User: The target is a bacterial MoaD/ThiS family protein.

Target sequence: MHLQVFLNATLRRYVPGYDPYQGLSLEVAPGATVAQVINRLGLPPQEVTIIMVDGLRRDMDYTLQGNERLGLFPPIGGG

Starting minibinder: SRARHLYMIDFFEDLILVFPNDKKVQKHSKKLIKLVKEFMANPTDELKKKIRKELRKAMKVLSKYDSAFDIHFNAFIKLMQ

The two are predicted to dock like this:
Amino acid sequence: MHLQVFLNATLRRYVPGYDPYQGLSLEVAPGATVAQVINRLGLPPQEVTIIMVDGLRRDMDYTLQGNERLGLFPPIGGG
Amino acid sequence: SRARHLYMIDFFEDLILVFPNDKKVQKHSKKLIKLVKEFMANPTDELKKKIRKELRKAMKVLSKYDSAFDIHFNAFIKLMQ
């Protein structure tokens, strides 16, 4: 199943070559969770504070349904 | 601080992509991108005031999705003090 993933700010540092206009296109197995996607992308889970899926707030254990837009936001760094 | 203003623009560009069907998020984000770009070209107290006002409006919208967005918006408001 297909996902489009958008990484905000400092989360981009974990994905070399991240294109903020395209995001990431991923193929994932049926039953994949947000936590599994975070781990696959190499993101530290403690640096993901906001999870948006198709405009709805979700948690790490949310099971992805396919063809979803996943937005991941970190805690604010810097001042 | 130029990096902080670019970070702010990137944040709103991401909101446009993450909320493609929310007309309020789209409107606020596009307006903020425009105002911050204007501010970077011509920093005035009037533009700071306009940006802070728009940030507070956008914060009310995004807070309904997740109150953790407030941390981002309050940091941006502080930057525009």

Expert: All structures and binding effects discussed here are computed predictions, not measurements.

User: I'm planning to introduce H72W into the binder. What happens to binding?

Expert: Predicted binding decreases sharply. The binder's H72, in helix 4, hydrogen-bonds to the backbone of target P74 and rests against P74 and I76. Tryptophan keeps the packing but loses the bond, and its bulk may explain why binder V18 and F69 lose some contact too. The starting design remains the parent.

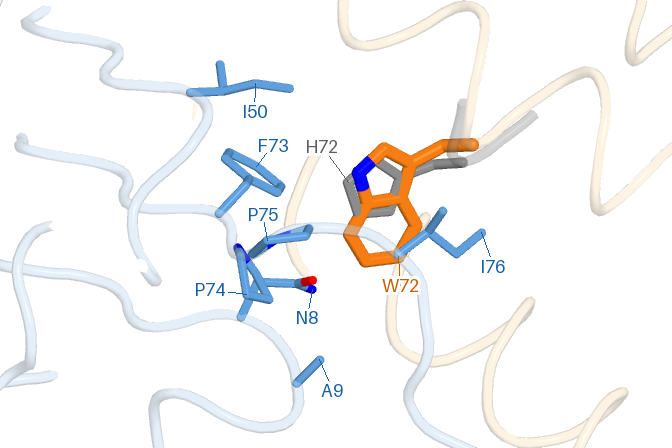
H72W near target P74 and I76, with the old side chain gray, the new one orange and target residues blue. Only one of the repeated predictions is pictured each time, with dashes for its possible hydrogen bonds; a bond that most other predictions lack is treated as absent in the text.

User: With D14Q, is binding tightened or loosened?

Expert: Loosened, by the look of the prediction. D14, in binder helix 1, hydrogen-bonds to target N8 and forms a salt bridge with target R12. Neutral glutamine only grazes them, so the missing polar bonds probably account for the drop.

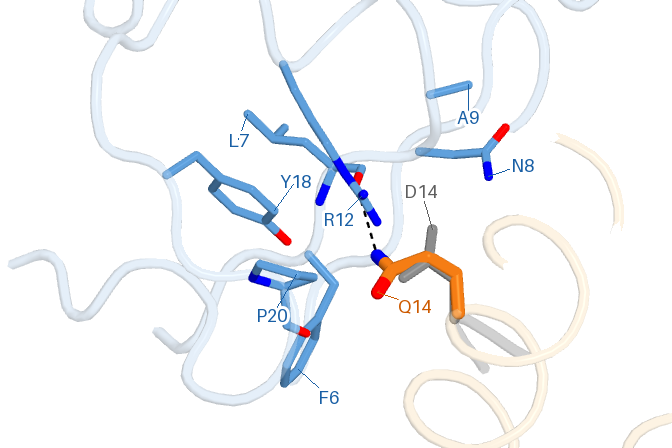
D14Q beside target N8 and R12.

User: Is binding lower or higher after D66N+I71K?

Expert: Higher, as modelled, and this variant becomes the parent. At binder loop position 66, asparagine gives up the salt bridge to target R57 but still lies against it, and trades target I50 for M52. In helix 4, lysine only skims target I76, where isoleucine packs. Binder Y65 also eases off target M52. Neither substitution can be credited alone.

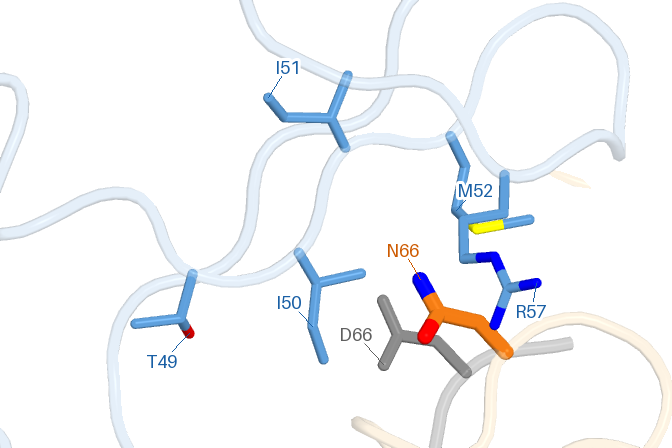
D66N among target I50, M52 and R57.

User: True or false: Y65D would outperform the parent.

Expert: False, it is predicted to underperform. Y65, in binder helix 3, brushes target M52, G55 and R57, whereas aspartate makes no lasting contact. Binder L15, V18 and N66 also lose contacts, though A68 gains target R57, suggesting a wider shift in the fit.

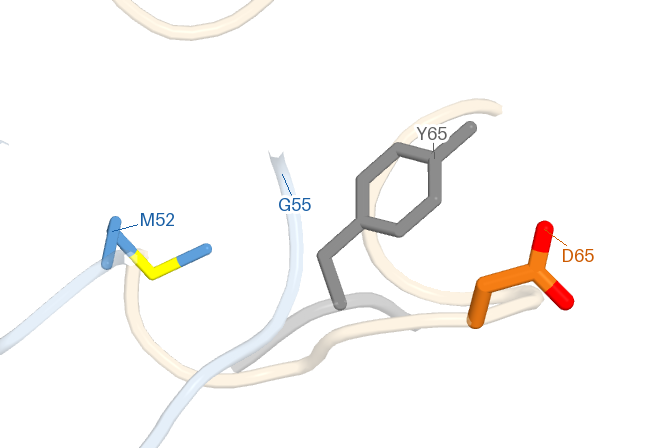
Y65D near target M52 and G55.

User: What would you expect N66E to do to binding strength, if anything?

Expert: Probably weaken it, according to the prediction. Glutamate swaps target M52 for I50 and restores the salt bridge to target R57, much like the original aspartate. A neutral amide seems to suit this spot better, perhaps because pairing the charges does not repay the cost of stripping away their water.

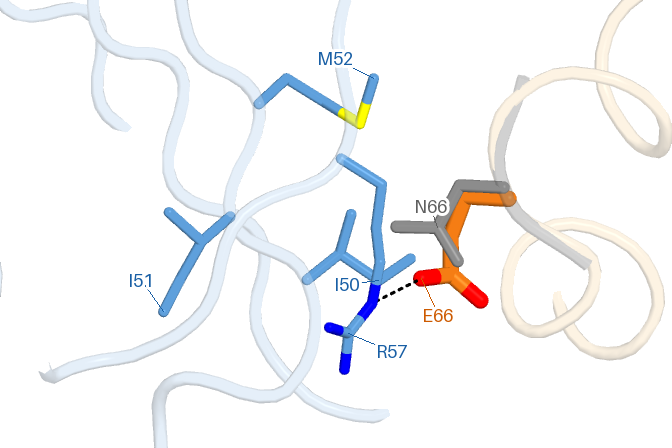
N66E among target I50, M52 and R57.

User: Suppose I introduce F11L. What happens to binding?

Expert: Predicted binding stays about level, so the parent keeps F11. Either side chain reaches from helix 1 to target F73, which suggests that hydrophobic contact is enough without a ring. Added contacts from binder Y7 to target T10 and binder H72 to target P74 bring no clear benefit.

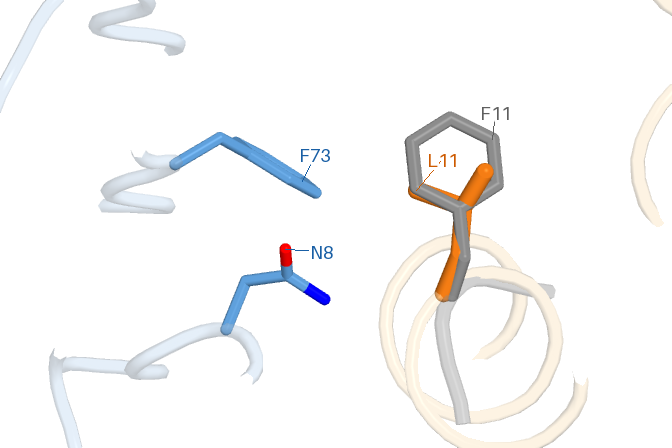
F11L beside target N8 and F73.

User: Does Y7I+V18S tighten or loosen binding?

Expert: It is predicted to loosen it greatly. In the parent's helix 1, Y7 lies against target A9 and I76, while V18 nestles among target F6, M52, G71 and F73. The variant cannot be placed reliably on the target, so its contacts are unknown. Polar serine plausibly suits that greasy patch poorly, but either substitution could be responsible.

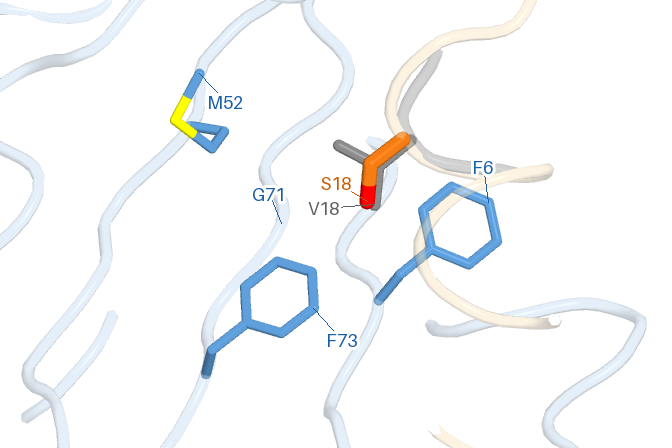
V18S with target F6, M52, G71 and F73.

User: Is binding lower or higher after L79W?

Expert: Higher in the prediction, and W79 joins the parent. L79, in binder helix 4, has no consistent contact with the target. Tryptophan reaches target I76, and its broad ring probably buries more of that hydrophobic side chain.

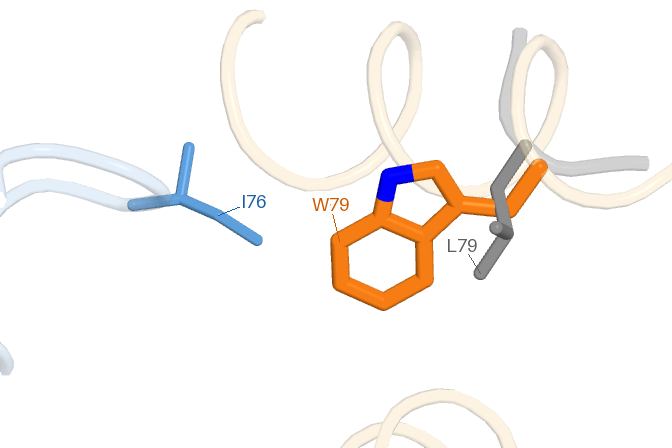
L79W beside target I76.

User: True or false: H72V would bind better than this parent.

Expert: False, its computed binding is weaker. Valine still meets target I76, and binder K71 now does too, but valine's side chain cannot hydrogen-bond to the backbone of target P74. Packing alone appears insufficient here.

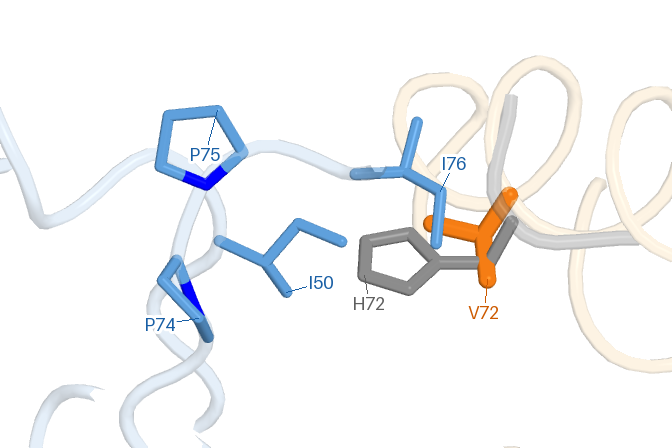
H72V near target P74 and I76.

User: What should I expect from D14I?

Expert: Expect much weaker binding. Isoleucine leans on target N8 and F73 but forfeits the hydrogen bond to N8 and the salt bridge to R12. Binder V18 and F76 lose packing as well. New hydrogen bonds from binder Y7 and D10 apparently cannot compensate.

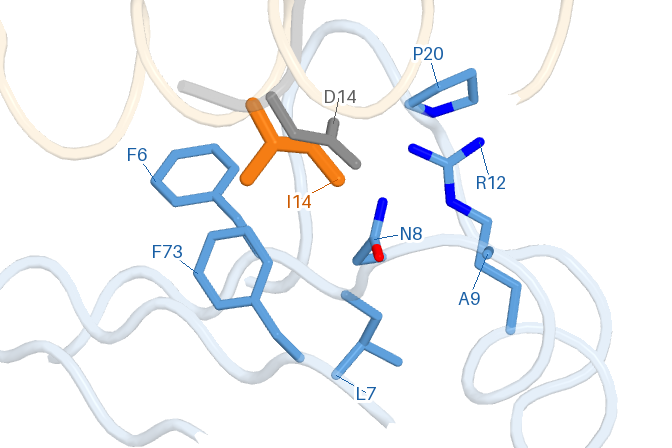
D14I among target N8, R12 and F73.

User: I'm planning D14R+K71T. What happens to binding?

Expert: It falls steeply in the prediction. Arginine reaches target L7, N8, P20 and F73 and hydrogen-bonds to the target's P20 backbone, but it puts a positive charge beside target R12. Binder position 71 only grazes target I76 either way. Repulsion is a likely contributor, though this pair does not isolate it.

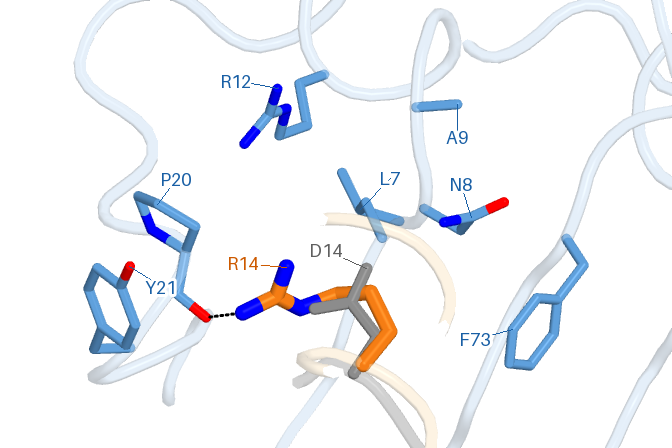
D14R among target N8, R12 and P20.

User: With A68K, is binding tightened or loosened?

Expert: Seemingly neither, as modelled, so A68 stays. Lysine keeps this helix 4 position against target I50 and adds a hydrogen bond to the backbone of target T49, while binder F76 leaves target I76. The gain and loss may cancel.

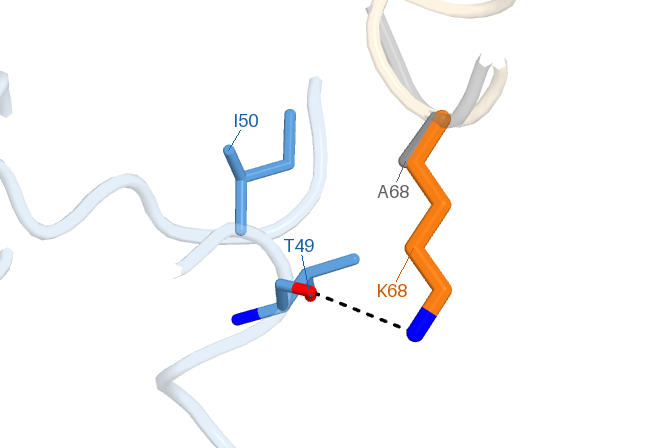
A68K beside target T49 and I50.

User: Is binding lower or higher after D14R+Y65K?

Expert: Lower, by prediction. Arginine again bonds to the backbone of target P20 while replacing an attraction to target R12 with a like charge. Lysine, like tyrosine, only skims target M52, G55 and R57. The charge reversal is again the suspect, but the contacts do not explain why this pair costs less than D14R+K71T.

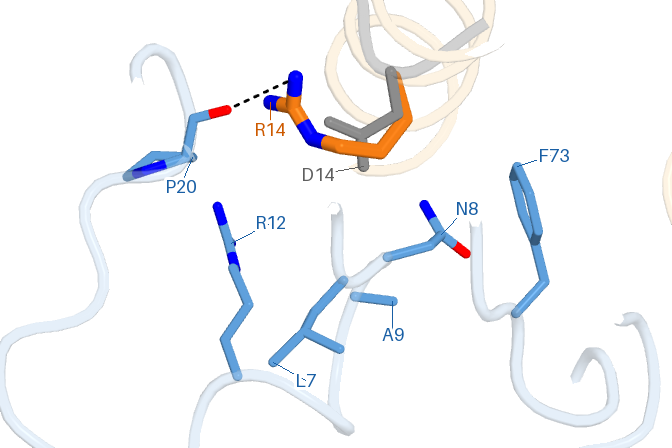
D14R near target L7, N8, R12 and P20.

User: True or false: F19I would outperform the parent.

Expert: False, it is predicted to fall far short. F19, in the loop after binder helix 1, covers target M52 and G55, which the shorter isoleucine scarcely reaches. Glycine leaves its backbone exposed, and a flat ring probably fits that surface well. Binder Y65 gains contact with both residues without rescuing the variant.

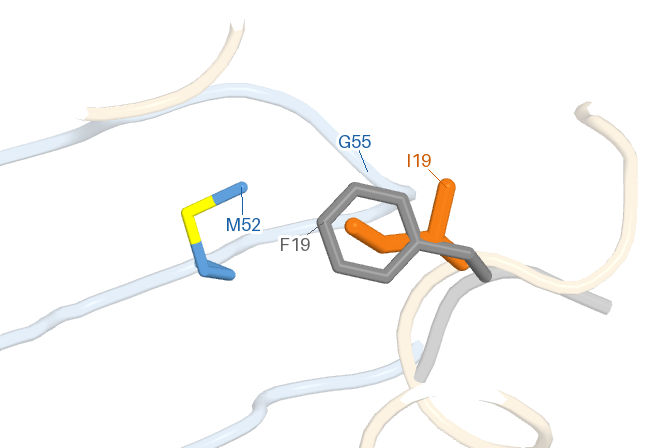
F19I beside target M52 and G55.

User: What would you expect Y7M+Y65S to do?

Expert: I would expect it to weaken binding considerably. Methionine loses tyrosine's packing against target A9 and only brushes target I76, while serine has no stable target contact. The bond from binder H72 to target P74 also disappears, along with some packing by binder V18 and N66. The cost cannot be divided between the substitutions.

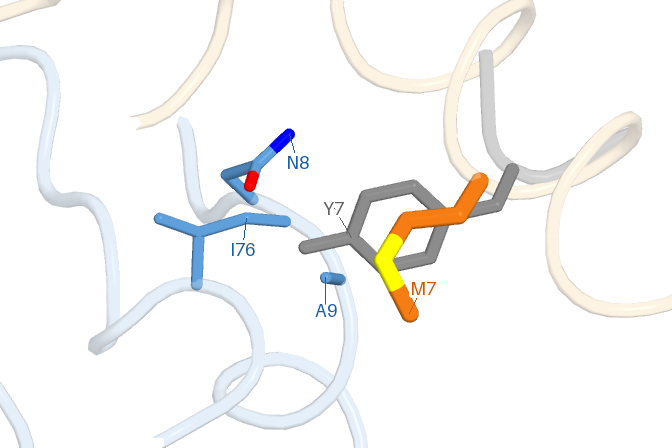
Y7M near target A9 and I76.

User: If I introduce F19Q, what happens to binding?

Expert: Computed binding decreases sharply. Glutamine keeps contact with target G55 but not M52, and binder L15, V18 and N66 each lose packing. Together with F19I, this suggests the site needs both the reach and the nonpolar face of phenylalanine.

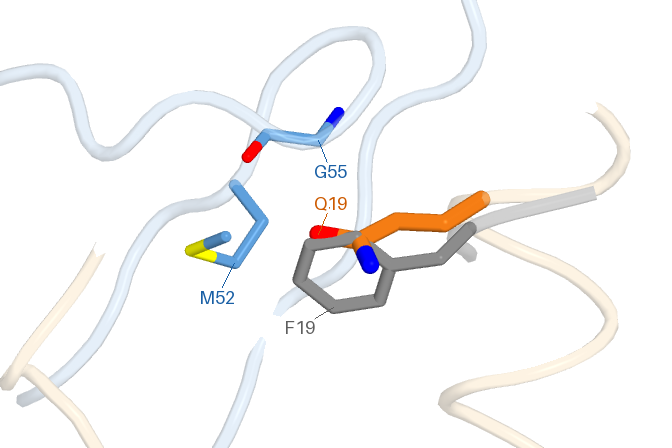
F19Q beside target M52 and G55.

User: With Y65D+H72Y, is binding tightened or loosened?

Expert: Greatly loosened, going by the prediction. Aspartate again loses the light contacts of binder position 65. Tyrosine at 72 keeps both the bond to target P74 and the packing on I76, and adds target I50. Y65D is unfavorable alone in an earlier parent, but the contacts do not explain a drop this large.

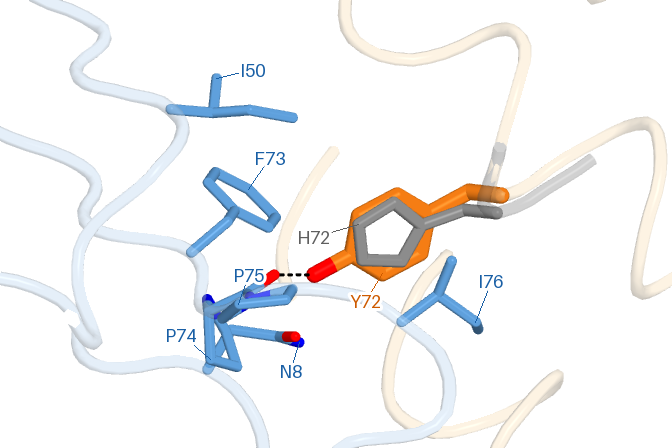
H72Y among target I50, P74 and I76.

User: Is binding lower or higher after F69S+F76H?

Expert: Far lower, as predicted. In the parent's helix 4, F69 sits on target I50, M52 and F73, and F76 meets target I76. No dependable bound arrangement emerges for the variant. Making both positions more polar probably undermines the hydrophobic interface, though their separate effects are unknown.

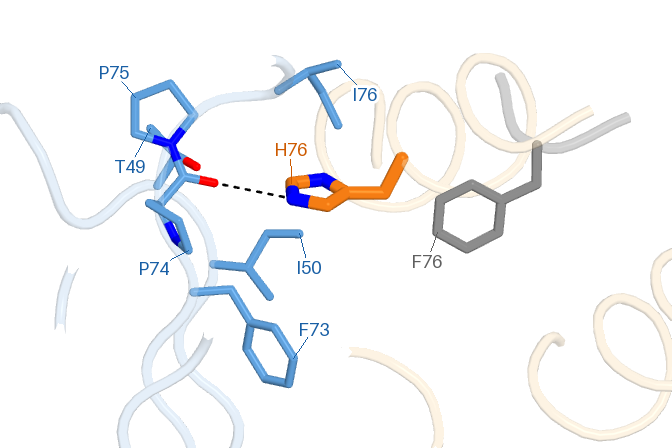
F76H near target F73, P74 and I76, with the old binder laid onto the new pose.

User: True or false: Y65L would outperform the parent.

Expert: True, it is predicted to bind better, and it is carried forward. Leucine, like tyrosine, makes only glancing contact with target M52, G55 and R57, so the contacts do not explain the gain. A smaller nonpolar side chain may simply sit more comfortably at this edge.

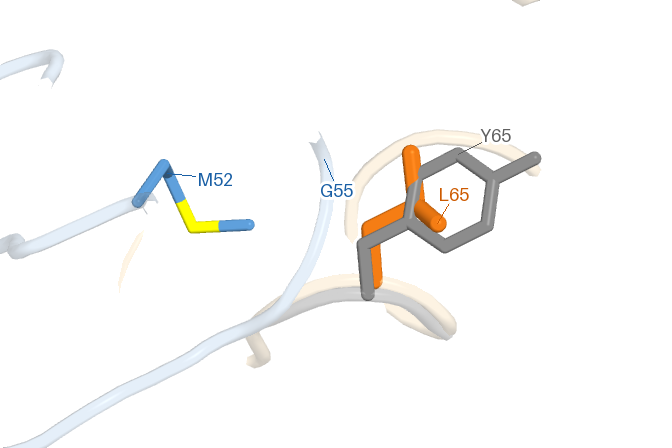
Y65L near target M52 and G55.

User: Which variant is best overall?

Expert: The one carrying Y65L+D66N+I71K+L79W. It is predicted to bind far better than the start, with a confidently modelled interface.

Its sequence: SRARHLYMIDFFEDLILVFPNDKKVQKHSKKLIKLVKEFMANPTDELKKKIRKELRKAMKVLSKLNSAFDKHFNAFIKWMQ

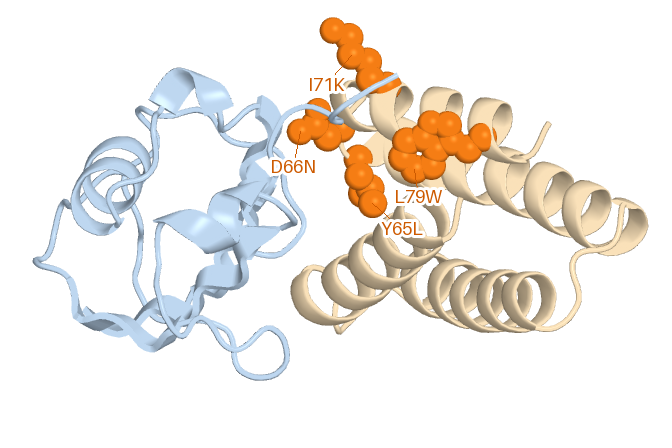
The final complex, with the target pale blue, the binder pale orange and side chains that differ from the start as orange spheres.

User: What does this target want from a binder?

Expert: The predictions favor hydrophobic cover over target F6, I50, M52 and F73, supplied by binder V18 and F69 with L15 and either phenylalanine or leucine at 11. They favor binder F19 over target M52 and G55, and the rings of binder Y7, F76 and W79 around target I76. The evidence for binder Y7, V18, F69 and F76 comes only from paired substitutions.

The preferred polar anchors are binder D14, facing target N8 and R12, and binder H72, bonding to the backbone of target P74. At the binder's edge, the predictions favor leucine at 65 and asparagine at 66, while 68 accepts alanine or lysine.

They argue against neutralizing or reversing the binder's charge at 14, placing acids at 65 or 66, exchanging H72 for a residue that only packs, and making the central hydrophobic residues smaller or more polar. An extra salt bridge or hydrogen bond does not by itself ensure better predicted binding.